User: The target is an integrase DNA-binding domain-containing protein from Rhodobacterales.

Target sequence: MATLNPNTHVLLDGEVKVYKRPNSKRWQATFKIDEHWIRISTGKRDLEEAKTVAREQYLDYRFRAKHDLTVVTKRFEDVAL

Starting nanobody, numbered sequentially: QVQLQESGGGLVQAGGSLRLSCAASGRTESLYAMAWFRQTPGKEREFVAAISLKTGDTLYADSVKGRLTISRGNAKNTVSLQMNVLKPDDTAVYYCAAKDYGRPFRFSYWGQGTQVTVSS

In silico complex, binder last:
Amino acid sequence: MATLNPNTHVLLDGEVKVYKRPNSKRWQATFKIDEHWIRISTGKRDLEEAKTVAREQYLDYRFRAKHDLTVVTKRFEDVAL
Amino acid sequence: QVQLQESGGGLVQAGGSLRLSCAASGRTESLYAMAWFRQTPGKEREFVAAISLKTGDTLYADSVKGRLTISRGNAKNTVSLQMNVLKPDDTAVYYCAAKDYGRPFRFSYWGQGTQVTVSS
């Protein structure tokens, strides 16, 4: 049986990576929103709690950013810089 | 200020299908996403699927991809969960949830849930 990498886990069909750095006790998450990579600390030592945080953060960035970006762009055009 | 009402739960045989629906009412203009979660007794709520109300973009838990489909319903601020090839392990209370952009980290509104029971 091939050894799995216990410090890296992917979620949501590969859209979110949850990982630990060497000598870190807390899980990090990374995902791409549009053309930008986002990296956050989940603040969690427990993997399942970290996955939950990562998933919720990804949902916020993905769904909220698209909505907010459209609204912000319209308001800048309306006000004129 | 937002109420969510689930419907469509029930008893179904393994291998069967069921369609859940959830309607949001009240001050819904700030809602941007709706989702389904499920919970069995003694376990934490499990994410199932989410959809953007603005774009129709979807996300699924790895455990349900290919069998469960979330979509926006015919009525405004309504979502559906089409559940196919049901298994006994899908037995749970299914909750509808919604996000508004004033509370970005958490789902702000929850329905009361609808029971889905899959018999073998």

Expert: All structures and binding effects here are computed from a model of the interface, not measured.

User: What do Y32→F and P104→R do to the nanobody?

Expert: In CDR1, Y32 hydrogen-bonds to target D60 and lies against F63 and R64, while P104 in CDR3 touches target R64. The pair is a predicted gain and becomes the working design. F32 keeps the packing without the hydrogen bond. R104 forms a salt bridge with target D60, which may outweigh its closeness to the positive R64.

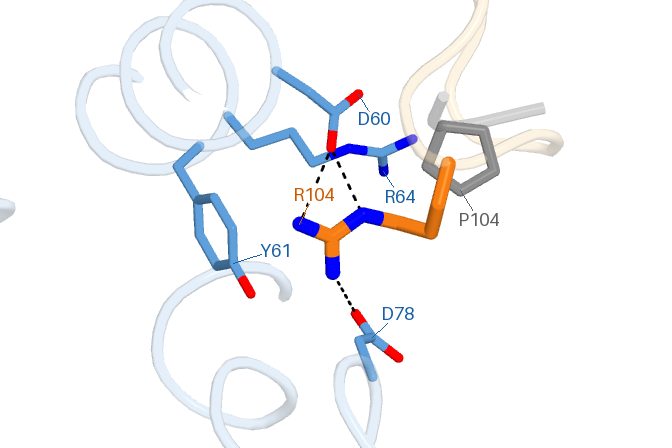
P104→R beside target D60, Y61 and R64, with the old side chain gray, the new one orange and target residues blue. Dashes in these pictures mark polar contacts in a single prediction; some don't hold up in repeat predictions, and the text doesn't count them.

User: What about A33→P with R104→P?

Expert: A33 rests on target F63, and R104 pairs with target D60. Predicted affinity falls sharply, so the working design stays. The mutant has no reliable pose, but losing the salt bridge and straining CDR1 with proline are plausible causes.

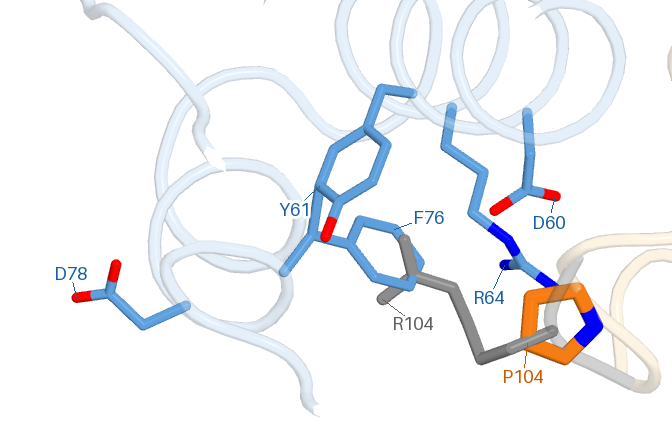
R104→P near target D60, Y61 and R64.

User: And F32→Y with F105→G?

Expert: F32 contacts target F63 and R64, and F105 lies across target Q57, D60 and Y61. The modelled interaction gets weaker, and neither mutation is kept. Y32 regains its hydrogen bond to target D60. G105 retains a backbone bond there, but the ring's packing is gone, which is the likelier cost.

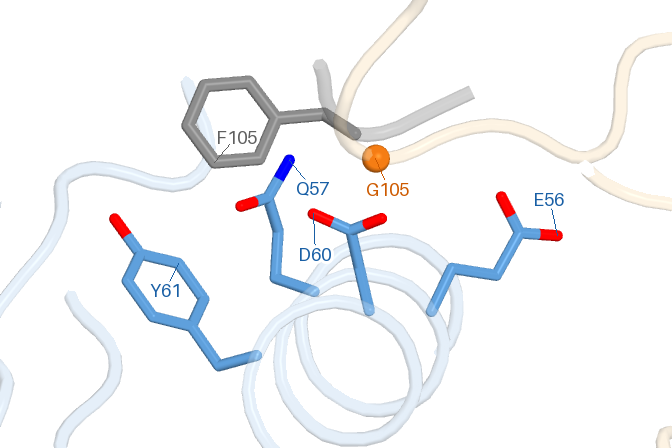
F105→G near target Q57, D60 and Y61.

User: How do T55→Y and D57→Q fare in CDR2?

Expert: T55 only grazes target K66, whereas D57 forms salt bridges with target R62 and K66 and touches F63. This mutant is a large predicted loss and is dropped. Y55 reaches target K66 and H67, and Q57 still meets F63 and K66, but a neutral amide probably cannot replace the negative charge.

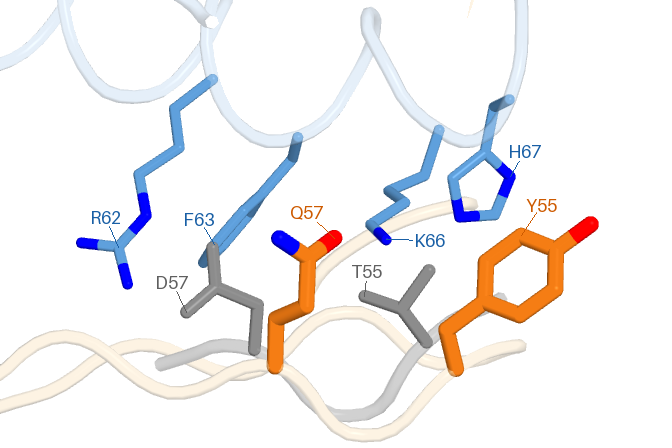
D57→Q and T55→Y by target R62, F63, K66 and H67.

User: What happens with D57→M and R103→H?

Expert: D57 pairs with target R62 and K66, and R103 makes a backbone hydrogen bond to target R64. The combination is predicted to be harmful and is set aside. H103 preserves that bond, while M57 merely packs against target R62 and F63, again suggesting that charge matters there.

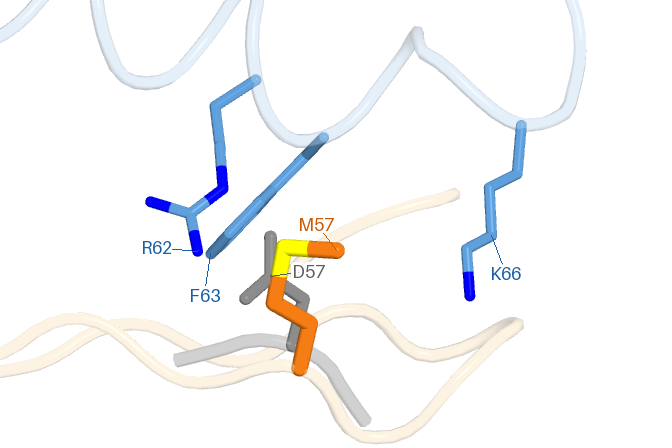
D57→M beside target R62, F63 and K66.

User: Suppose we take K54→L and F105→S?

Expert: K54 leans on target H67, and F105 covers target Q57, D60 and Y61. These are expected to reduce affinity, so the working design stands. L54 still meets target H67, but S105 hardly reaches Q57 or D60. Serine seems too small to stand in for the ring.

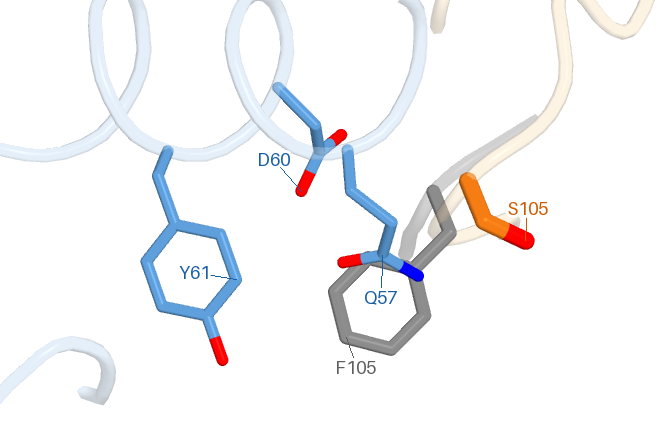
F105→S near target Q57, D60 and Y61.

User: What about S52→G with Y101→K?

Expert: S52 touches target F63, and Y101 packs against and hydrogen-bonds to target H67. Predicted affinity rises, and both mutations join the working design. G52 scarcely contacts target F63, while K101 makes a backbone bond to target R64 and touches L69. The nanobody's framework F47 also meets target L12. A flexible lysine near target D68 may help, though neither mutation is tested alone.

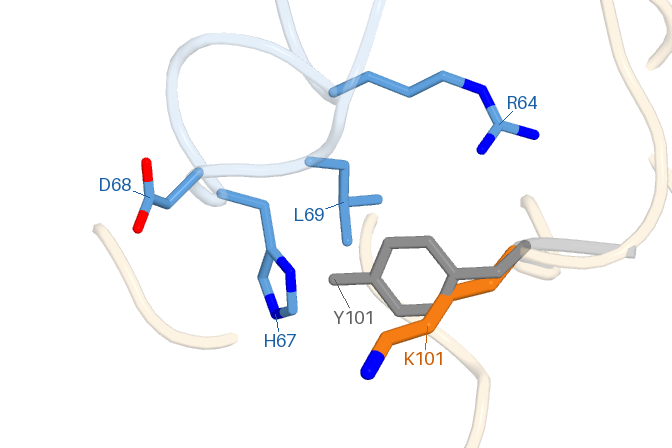
Y101→K among target R64, H67, D68 and L69.

User: And D57→G with F105→D?

Expert: Here D57 pairs with target R62 and touches F63 and K66, while F105 rests on target Q57, D60 and Y61. The modelled interaction gets much weaker, and the mutant is discarded. Its pose is uncertain, but it gives up a salt bridge and a ring, and could place negative charge beside target D60.

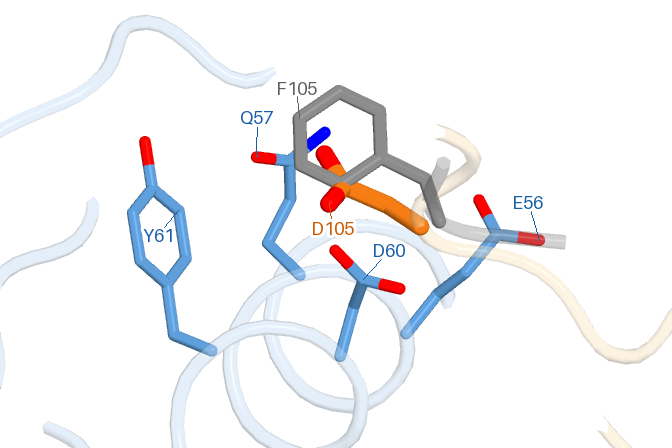
F105→D, laid onto the earlier design's pose, near target E56, Q57, D60 and Y61.

User: What do F32→S and R104→N do?

Expert: F32 now contacts target F63, R64, H67 and L69, and R104 pairs with target D60. The result is a large predicted loss, so neither stays. S32 hydrogen-bonds to the backbone of target F63, and N104 makes a backbone bond to target D60. Those seem poor substitutes for aromatic packing and a salt bridge.

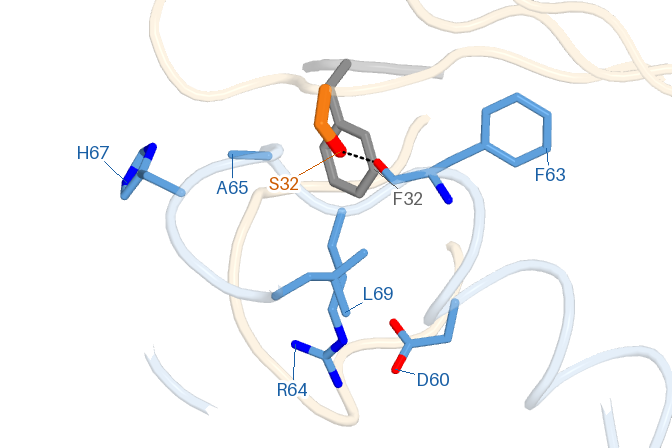
F32→S near target F63, R64, H67 and L69.

User: How about A50→M with R106→K?

Expert: A50 touches target F63, and R106 only brushes target E56. The pair is predicted to be helpful and enters the working design. M50 spans target L59 and F63, and K106 forms a salt bridge with target E56. Fuller hydrophobic packing, the new charge pair, or both could be responsible.

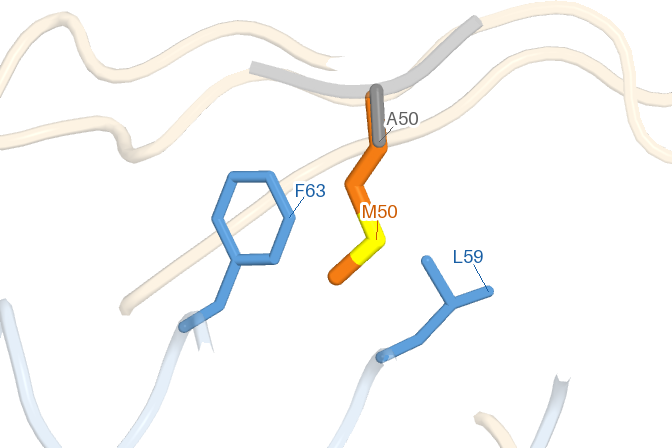
A50→M beside target L59 and F63.

User: And L59→I with K101→R?

Expert: The nanobody's L59 sits against target L12, Y58, R62 and F63. K101 now pairs with target D68, touches H67 and keeps its backbone bond to R64. Predicted affinity is about the same, and the working design is unchanged. I59 meets the same residues, and R101 keeps the salt bridge and backbone bond, though its charge lies near target R64. Similar chemistry apparently serves about equally well.

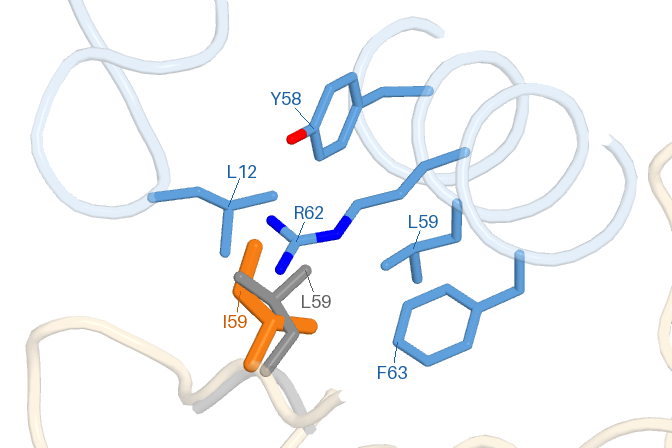
L59→I among target L12, Y58, L59, R62 and F63.

User: What happens with G52→N and F105→Y?

Expert: G52 makes only faint contact with target F63, and F105 lies over target Q57, D60 and Y61. Predicted affinity falls steeply, so both are left out. Without a trustworthy pose, the cause is unclear: either the asparagine or the added hydroxyl might crowd the interface.

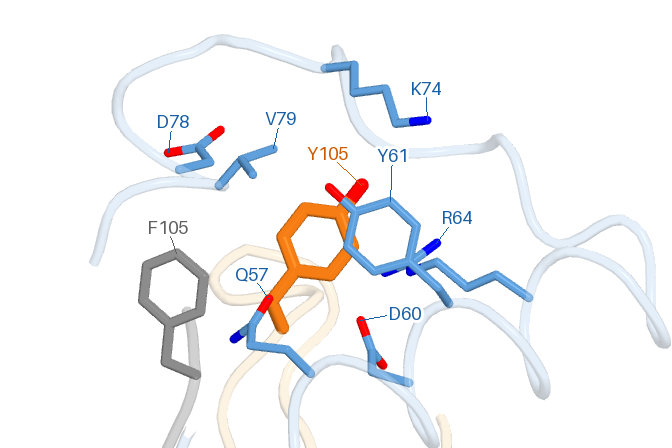
F105→Y near target Q57, D60, Y61 and R64.

User: What about M50→A with R104→P?

Expert: M50 contacts target L59 and F63, and R104 pairs with target D60. These reversions are expected to reduce affinity greatly and are not adopted. A50 keeps only target F63, and P104 barely reaches target D60 or R64. Lost packing and lost charge may both contribute.

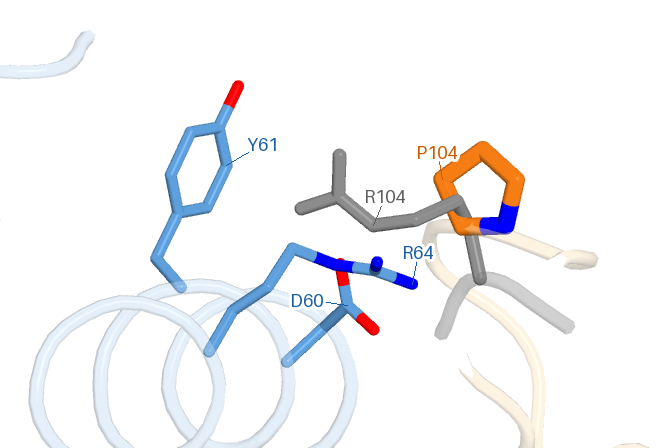
R104→P beside target D60, Y61 and R64.

User: And G52→F with D57→Y?

Expert: G52 grazes target F63, and D57 pairs with target R62 and K66. The mutant is predicted to be very harmful and is dropped. No dependable pose emerges, though the negative charge is gone and the bulky rings may compete for room near target F63.

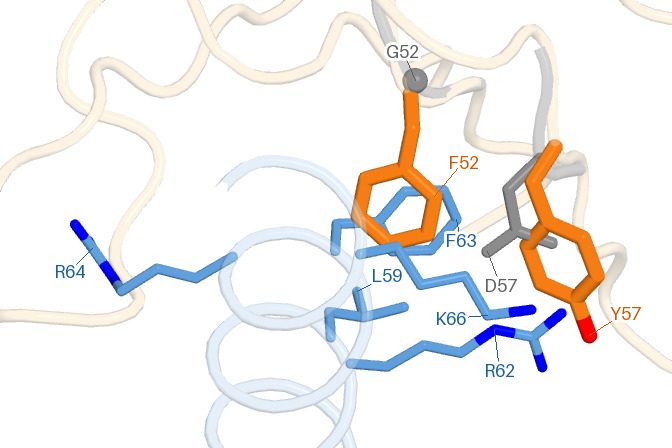
D57→Y and G52→F, laid onto the earlier design's pose, near target R62, F63 and K66.

User: How do K101→P and F105→G fare?

Expert: K101 engages target R64, H67 and D68, and F105 covers target Q57, D60 and Y61. The modelled interaction gets far weaker, leaving the working design in place. P101 hardly touches target R64, and G105 keeps only its backbone bond to target D60. The nanobody's R104 gains contact with target D60 and Y61, evidently too little to offset the missing salt bridge and ring.

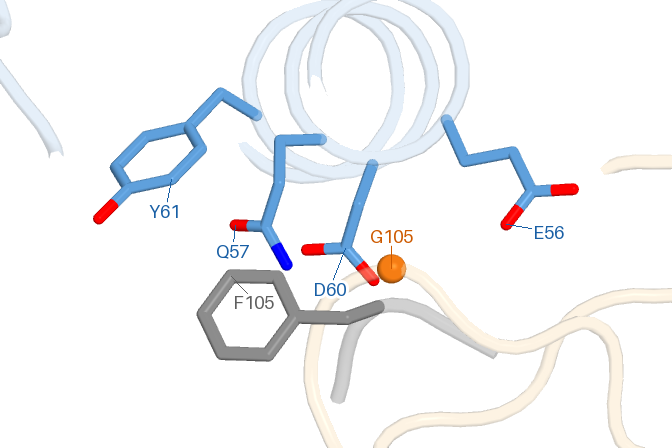
F105→G near target E56, Q57, D60 and Y61.

User: What do F32→H and T55→N do?

Expert: F32 lies against target F63, R64 and H67, and T55 now rests on target K66. They bring a large predicted loss and are not kept. The pose is too uncertain to explain it, though histidine may be too polar for that patch.

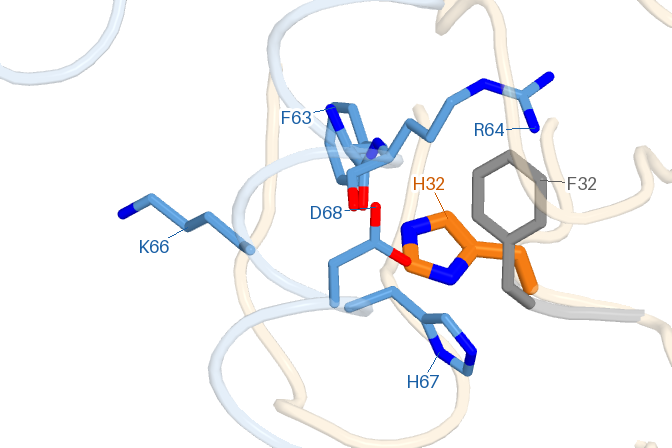
F32→H, laid onto the earlier design's pose, near target F63, R64 and H67.

User: Which design is best overall?

Expert: It is the working design carrying Y32→F, A50→M, S52→G, Y101→K, P104→R and R106→K. Its predicted affinity is far above the starting nanobody's, and its interface is modelled with confidence.

Final sequence: QVQLQESGGGLVQAGGSLRLSCAASGRTESLFAMAWFRQTPGKEREFVAMIGLKTGDTLYADSVKGRLTISRGNAKNTVSLQMNVLKPDDTAVYYCAAKDKGRRFKFSYWGQGTQVTVSS

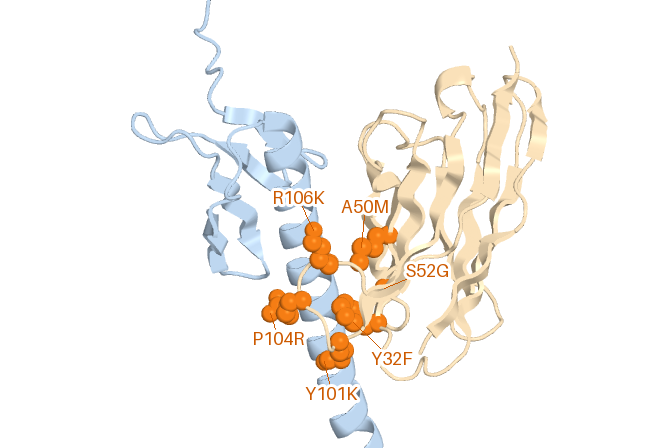
The whole final complex, with the target pale blue, the nanobody pale orange and side chains that differ from the start as orange spheres.

User: What does this target want from a binder?

Expert: The predictions favor hydrophobic packing along the target's helix, flanked by matched charges, though paired mutations leave individual credit uncertain. For packing, they favor nanobody F32 and M50 around target F63, leucine or isoleucine at nanobody position 59, and F105 over target Q57, D60 and Y61.

For charge, they favor nanobody D57 facing target R62 and K66. In CDR3, they favor positive side chains: R104 for target D60, K106 for target E56, and lysine or arginine at 101 for target D68.

They disfavor mutants that remove the charge from nanobody D57 or R104, replace F105, put serine or histidine at 32, add bulk at 52, or introduce proline at 33 or 101.